Designing a nanobody against a DinB-like protein

The target was a DinB-like domain-containing protein from Spirochaetota.

Target sequence: MAKKSGMRELLAYQLAGHGAHISFAAAVKDFPLELAGRRVPHLEHTAWGLVYHLRIAQWDMLEYARGGEHESLPYPSGYWPKTDGPRDAQEWEQAVRGFGRDLKALQRMVLDPQRDLYAPLRPDSDWSLLQQATMVLDHNAYHVGQLVDLRMLLEVPVRDW

Starting nanobody (VHH), numbered sequentially along the chain: QVQLQESGGGLVQAGGSLRLSCATSTHLSNIKLVAWFRQAPGKEREFVAVLLLYNGAKDYANSVKNRFTISRDNAKNTVYLQMNSLKPEDTAVYYCAAANHTGSTVGPEEFDNWGQGTQVTVSS

Computed backbone of the complex, before any changes:
């Protein structure tokens, strides 16, 4: 099937954080770890809650798109942390680095001309790679927006946009 | 608007099995969540099981874990609840519910569309 000019490159560009909103990387940059588990009144999630969820949800969507064996987590509890903050700085850093690694893997996947953007990802799925990529874009933007607002409420706003 | 219709309820002896069906008016790919709830007389509607339709993620109330299984058949636009090792305390009206959003909890307030319910009665 003839490839439409620019579709794959546009998806990868947007995944890389070149859309209308800041990237995950920008939103977590220089976040003071002592605040990662700080609860803010009337908000459901801590910064750790959002970072963990962003990491796990993107990982889940990537692994589903790879087409191999993939065991989903219990919904919704497996997609949110059990604690308000990370155990230590290493757990936070591993989540941040893991998010970036998986995002790059998804970018490579959408750029691969041998992947059919429109075919179902799995034999019993109605869900295409195109739909998955746009869901990742949608989901990341939503929760990154929550993180930006949370940073403002914690008085540690994002500085480098 | 998504319409939901349960079937498969009935009277069964303790230790027995039933399979409930929840037929949807649209293809399952148009729905994000389907859940089963139940309500016994004089009690509040309680969570039983949930299925996230795009990837098959699921969970169960502790009281039914390892006895009940939620599953789906995309060709039939139907979600199932297989209930094994039934107990008298499983007696209730069982409801299926659907939502086109996700969240961090699975309370009844998270669901926009509900079926009419099907009675399950487990006798000793």
């Amino acid at each position: 099937m003839a490839k439409k000019s620019g579709m794959r490159e546009l998806l990868a560009y947007q995944l890389a954080g070149h859309g209308a909103h800041i990237s995950f990387a920008a939103a977590v940059k220089d976040f003071p770890l002592e605040l990662a588990g700080r609860r803010v009144p009337h908000l459901e999630h801590t910064a750790w809650g959002l970072v963990y969820h962003l990491r796990i949800a993107q990982w889940d969507m990537l692994e589903y798109a790879r087409g191999g064996e993939h065991e989903s987590l219990p919904y919704p509890s497996g997609y949110w942390p059990k604690t308000d903050g990370p155990r230590d700085a290493q757990e936070w850093e591993q989540a941040v680095r893991g998010f970036g690694r998986d995002l790059k893997a998804l970018q490579r996947m959408v750029l691969d001309p041998q992947r059919d953007l429109y075919a179902p990802l799995r034999p019993d799925s109605d869900w295409s790679l195109l739909q998955q990529a746009t869901m990742v874009l949608d989901h990341n933007a939503y929760h990154v927006g929550q993180l930006v607002d949370l940073r403002m409420l914690l008085e540690v706003p994002v500085r480098d946009w | 608007q998504v319409q939901l219709q349960e079937s498969g309820g009935g009277l069964v002896q303790a230790g027995g099995s039933l399979r409930l069906s929840c037929a949807t008016s649209t293809h399952l790919s148009n729905i994000k969540l389907v859940a089963w709830f139940r309500q016994a007389p004089g009690k509040e509607r309680e969570f039983v099981a949930v299925l996230l339709l795009y990837n098959g993620a699921k969970d169960y109330a502790n009281s039914v874990k390892n006895r009940f299984t939620i599953s789906r058949d995309n060709a039939k636009n139907t979600v199932y609840l297989q209930m094994n090792s039934l107990k008298p305390e499983d007696t209730a009206v069982y409801y299926c519910a659907a939502a086109n959003h996700t969240g961090s909890t699975v309370g009844p307030e998270e669901f926009d569309n509900w079926g009419q319910g099907t009675q399950v009665t487990v006798s000793s």

All structures and binding effects here were computed, not measured.

The first variant modeled was N55T in the binder's CDR2, and it appeared to leave binding about the same. Threonine kept the hydrogen bond to target D60, traded packing on target Y64 for D60 and M61, and added a backbone hydrogen bond to target S72. Other contacts formed nearby, but binder N74 lost its bond to the target D124 backbone. The gains and losses may have canceled out, and the starting design remained the parent sequence.

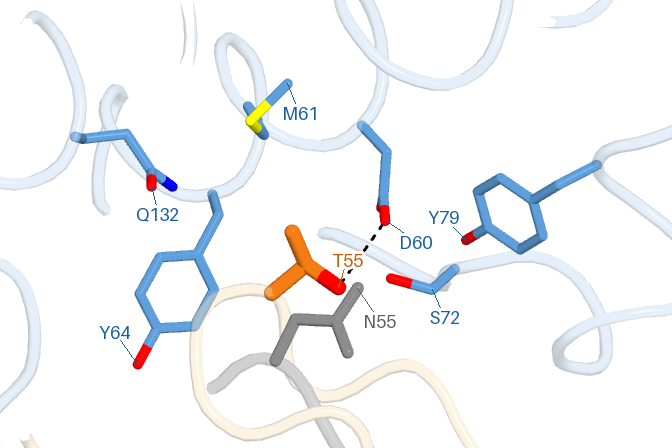
N55T near target D60, M61, Y64 and S72, with the old side chain gray, the new one orange and target residues blue. Here and below, any dashes link polar atoms that lie close in one sampled model; the text counts only contacts that most of the models share.

Y54N, next door in CDR2, brought predicted binding down relative to the parent sequence. Tyrosine had rested against target M61 and made a backbone hydrogen bond to target Y64, whereas asparagine only leaned on target W127. The smaller side chain probably left this hydrophobic patch poorly covered, and the substitution was dropped.

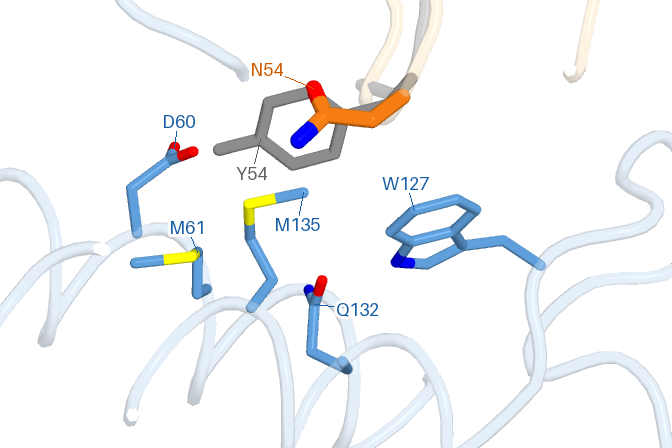
Y54N with target M61, W127, Q132 and M135.

With T102F in CDR3, predicted binding improved. Threonine had touched target Y75, and phenylalanine reached target M135. Methionine's flexible, nonpolar side chain suits an aromatic ring, which may have outweighed the lost contact between binder D59 and target P74. This variant became the parent sequence.

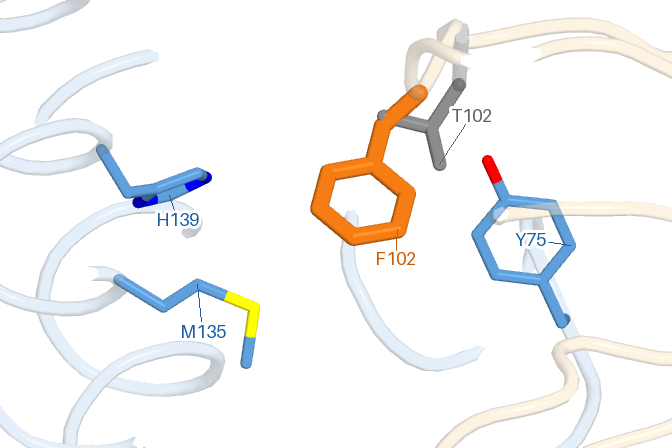
T102F with target Y75, M135 and H139.

Y54N was then modeled on the new parent, and it appeared to impair binding. Here binder Y54 lay among target M61, Y64, W127 and Q132, with hydrogen bonds to target D60 and Y64. Asparagine kept only the W127 contact. New contacts from the binder's framework apparently could not replace the ring, so Y54 stayed.

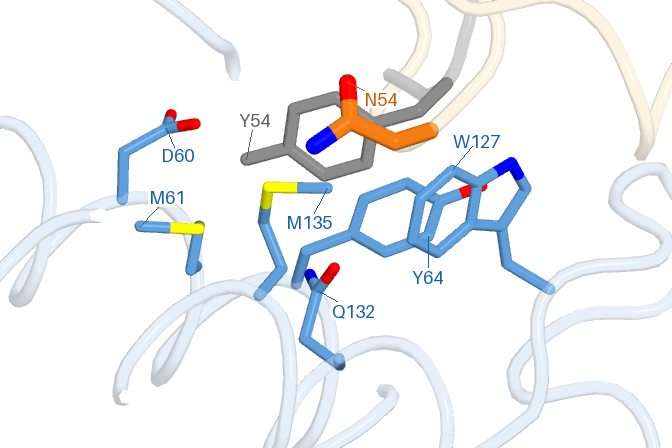
Y54N with target D60, M61, Y64, W127 and Q132.

N55T on this parent sent predicted binding down, and it was set aside. Threonine added contacts with target D60, M61 and S72 but gave up asparagine's hydrogen bond to target Y79. Binder Y54 also lost its bonds to target D60 and Y64, as did binder G103 to target Y75. The branched side chain may have sat awkwardly beside the tyrosine in this pose.

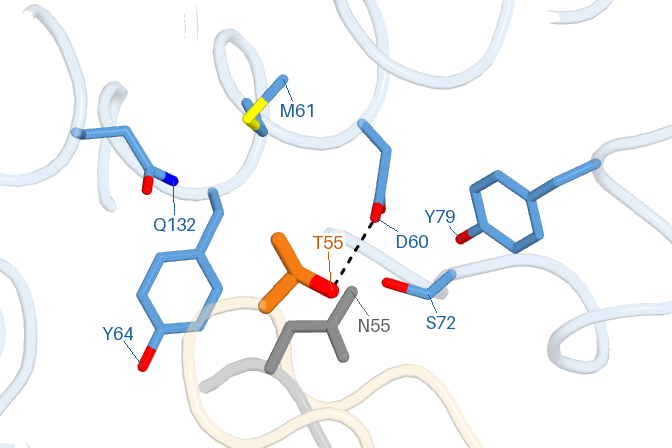
N55T with target D60, Y64, S72 and Y79.

With Y54N and K58T together in CDR2, predicted binding weakened sharply, and the pair was discarded. Binder K58 had made a main-chain hydrogen bond with the backbone of target Y75, but the variant could not be placed reliably, so there were no new contacts to compare. Y54N alone had cost less, suggesting that K58T added to the damage.

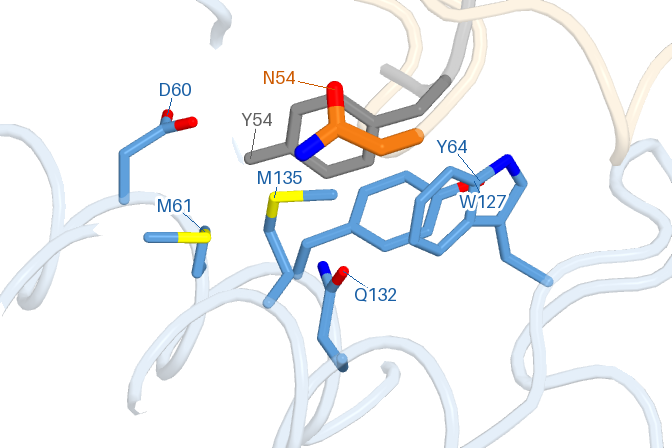
The Y54N substitution of the pair, with target M61, Y64 and W127.

Modeling L52P in CDR2 pointed to impaired binding, so leucine stayed. Proline still met target Y75 as leucine had, but hydrogen bonds from binder Y54 to target Y64 and from binder N55 to target Y79 disappeared. Proline restricts the backbone and lacks an amide hydrogen, so it plausibly shifted the loop that followed.

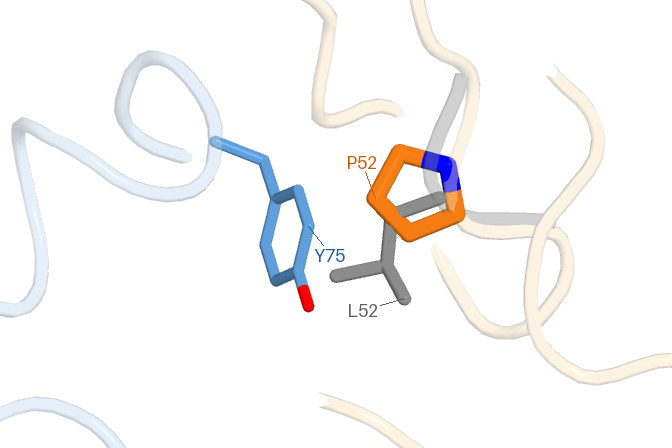
L52P beside target Y75.

N55T plus S104A in CDR3 put predicted binding below that of the parent sequence. Binder S104 had hydrogen-bonded to target E44 and touched target W80, whereas alanine only grazed target P76. Threonine made the same contacts as before, and binder Y54 again lost its hydrogen bonds. N55T alone had also been unfavorable, so the effect of removing the serine hydroxyl was unclear. Neither substitution was kept.

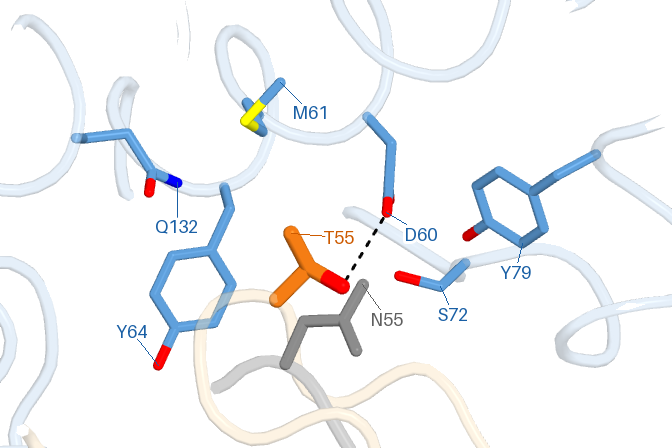
The N55T substitution of the pair, with target D60, M61, Y64 and S72.

With A57R in CDR2, predicted binding weakened greatly. Alanine had been tucked against target Y79, and the arginine variant gave no trustworthy model of the complex. A long, charged side chain may not fit where a methyl group did, though no contacts were available to confirm that. Alanine stayed.

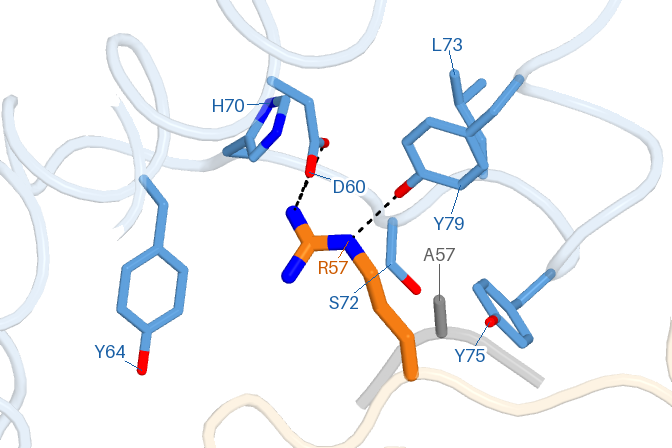
A57R with target Y64, L73, Y75 and Y79.

The next variant modeled was D59H in CDR2, and it appeared to impair binding severely. Aspartate had only brushed target P74, Y75 and S77, while histidine pressed against P74 and Y75. Meanwhile, hydrogen bonds from binder Y54, N55 and K58 to target Y64, Y79 and Y75, respectively, were lost. The bulkier ring seems to have gained its contacts by pushing CDR2 out of position, and it was rejected.

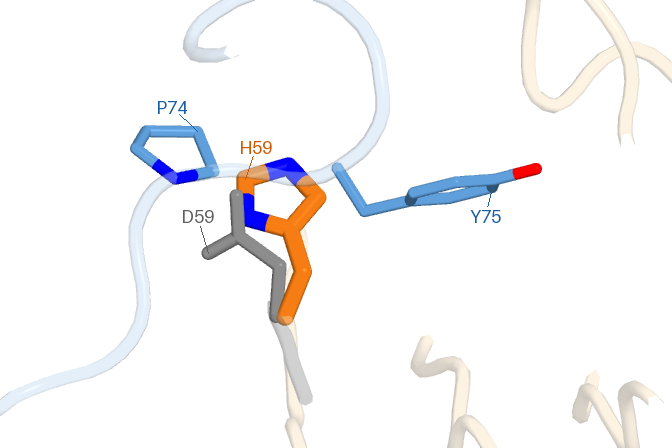
D59H with target P74 and Y75, the old binder overlaid on the new pose.

K32L in CDR1, combined with Y54N, raised predicted binding above that of the parent sequence. Lysine had made no consistent contact, but leucine settled against target W127 and M135, a good match for a nonpolar side chain. Binder N54 gave up tyrosine's contacts with target D60, M61 and Y64, stayed against target W127, and bonded to target Q132 through both side chain and backbone. Binder S29 and I31 gained backbone hydrogen bonds to target Q131 and W127, while binder S104 let go of target E44 and W80.

Since Y54N alone had hurt this same parent, adding K32L made the difference, perhaps by covering hydrophobic surface that asparagine left open. K32L was never modeled alone, so whether asparagine itself helped was unresolved. Both substitutions entered the parent sequence.

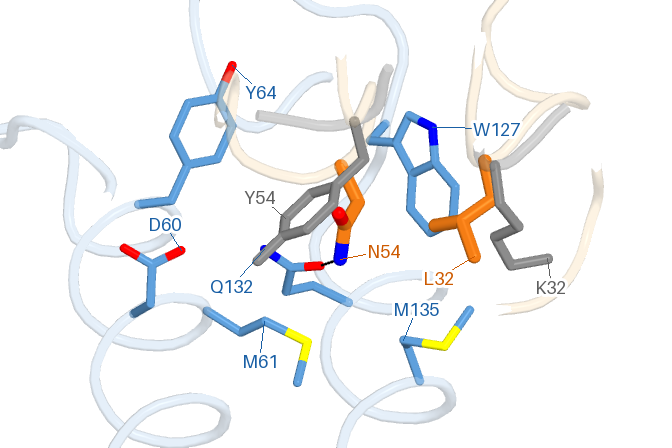
K32L and Y54N with target W127, Q132 and M135.

With N55T on that background, predicted binding improved, and the substitution was carried forward. Threonine preserved asparagine's contacts with target D60, Y64 and S72 and added packing against target D60 and M61, with nothing lost elsewhere. Its hydroxyl can serve the aspartate while its methyl group meets nonpolar surface. The likely difference from earlier attempts was that binder Y54 was no longer there to be disturbed.

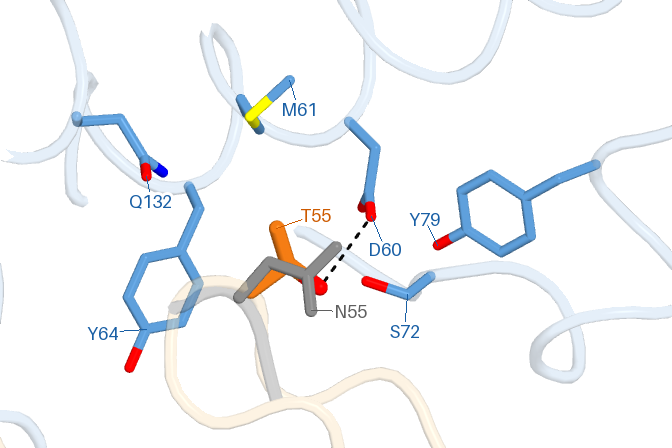
N55T with target D60, M61, Y64 and S72.

L53F in CDR2 and G103A in CDR3 were modeled together, and they appeared to leave binding essentially unaffected. Phenylalanine, like leucine, only skimmed target Y64, S125 and W127, and alanine kept glycine's backbone hydrogen bond to target Y75. Binder A57 gained contact with target Y75 as binder T55 lost it with target Y64. The extra bulk seemingly found little to engage, and the parent sequence stood.

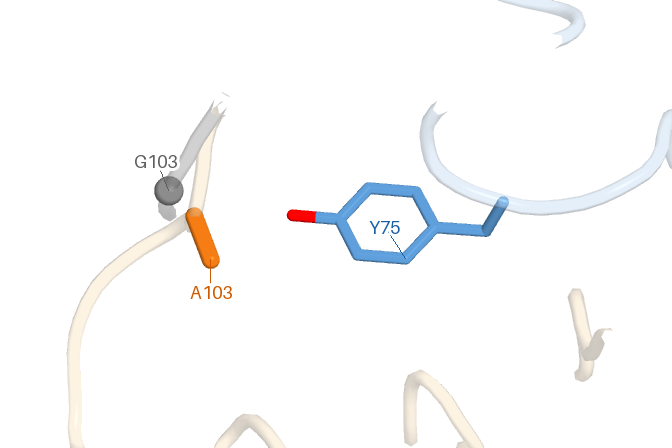
The G103A substitution of the pair, beside target Y75.

N54W on the binder took predicted binding far below that of the parent sequence, and it was dropped. Tryptophan lay against target M61, W127 and M135 but lost the hydrogen bonds to target Q132. Binder L32 came off target W127, and binder S29 off target D126 and Q131, suggesting that the large ring competed with CDR1 for space.

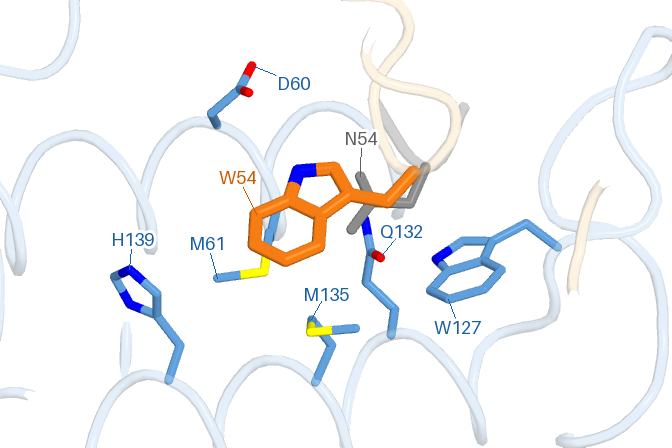
N54W with target M61, W127, Q132 and M135.

With F102I in CDR3, predicted binding weakened. In this parent, phenylalanine spanned target Y75, M135 and H139. Isoleucine kept only Y75, and binder G103 lost its backbone hydrogen bond to that residue. Hydrophobicity alone was apparently no substitute for the reach of a flat ring, so phenylalanine stayed.

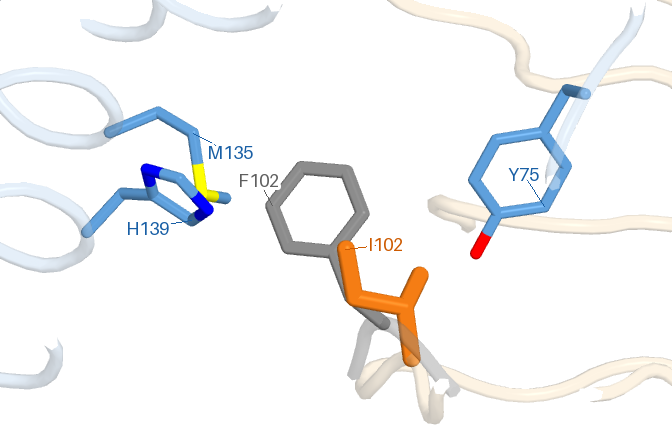
F102I with target Y75, M135 and H139.

When N54F was modeled on the binder, it appeared to impair binding severely, and it was not kept. Phenylalanine contacted target M61, W127 and M135 and retained the backbone hydrogen bond to target Q132, but could not make the side-chain one. Tryptophan had lost that bond too, suggesting that with binder L32 present, a compact polar partner for Q132 mattered more than extra hydrophobic contact.

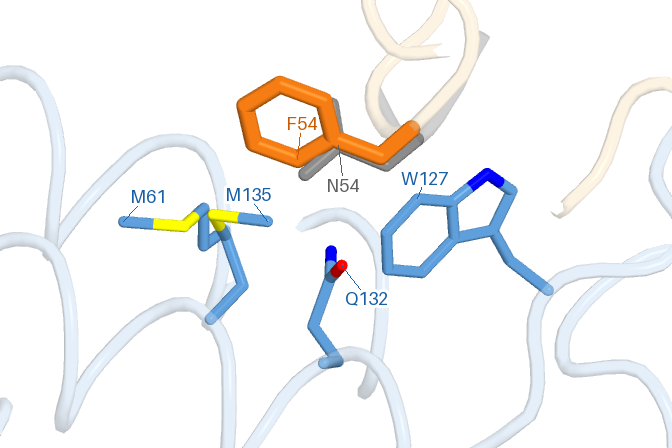
N54F with target M61, W127, Q132 and M135.

The best design overall carried K32L, Y54N, N55T and T102F. It was predicted to bind far better than the starting nanobody, with moderate confidence in the modeled interface.

Final sequence: QVQLQESGGGLVQAGGSLRLSCATSTHLSNILLVAWFRQAPGKEREFVAVLLLNTGAKDYANSVKNRFTISRDNAKNTVYLQMNSLKPEDTAVYYCAAANHFGSTVGPEEFDNWGQGTQVTVSS

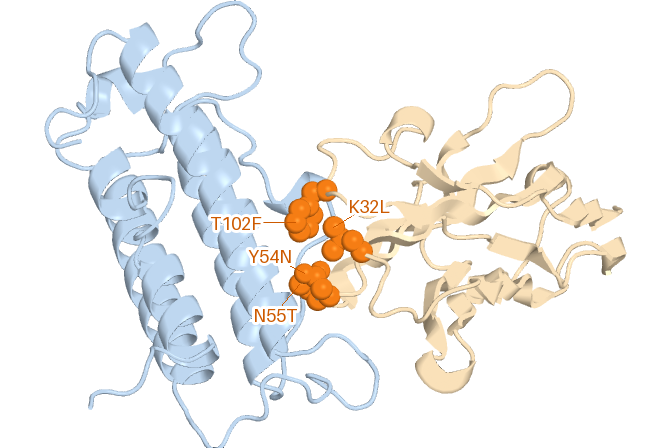
The final complex, with the target pale blue, the binder pale orange and the substituted side chains as orange spheres.

Taken together, the predictions favored a binder that covered target W127 and M135 with a nonpolar side chain such as leucine at position 32, and bridged target Y75, M135 and H139 with an aromatic ring at 102. In CDR2 they favored asparagine at 54 to hydrogen-bond with target Q132, and threonine at 55 to engage target D60 and M61. Those choices depended on context: tyrosine beat asparagine at 54 while the binder still had K32, and threonine helped only once L32 and N54 were in place.

The predictions also favored preserving the grip on target Y75, made by the nonpolar side chains of binder L33, V50 and L52 and the backbones of binder K58 and G103. The binder changes they argued against were proline at 52, arginine in place of the small alanine at 57, histidine at 59, isoleucine at 102, probably threonine at 58, and tryptophan or phenylalanine at 54 alongside L32.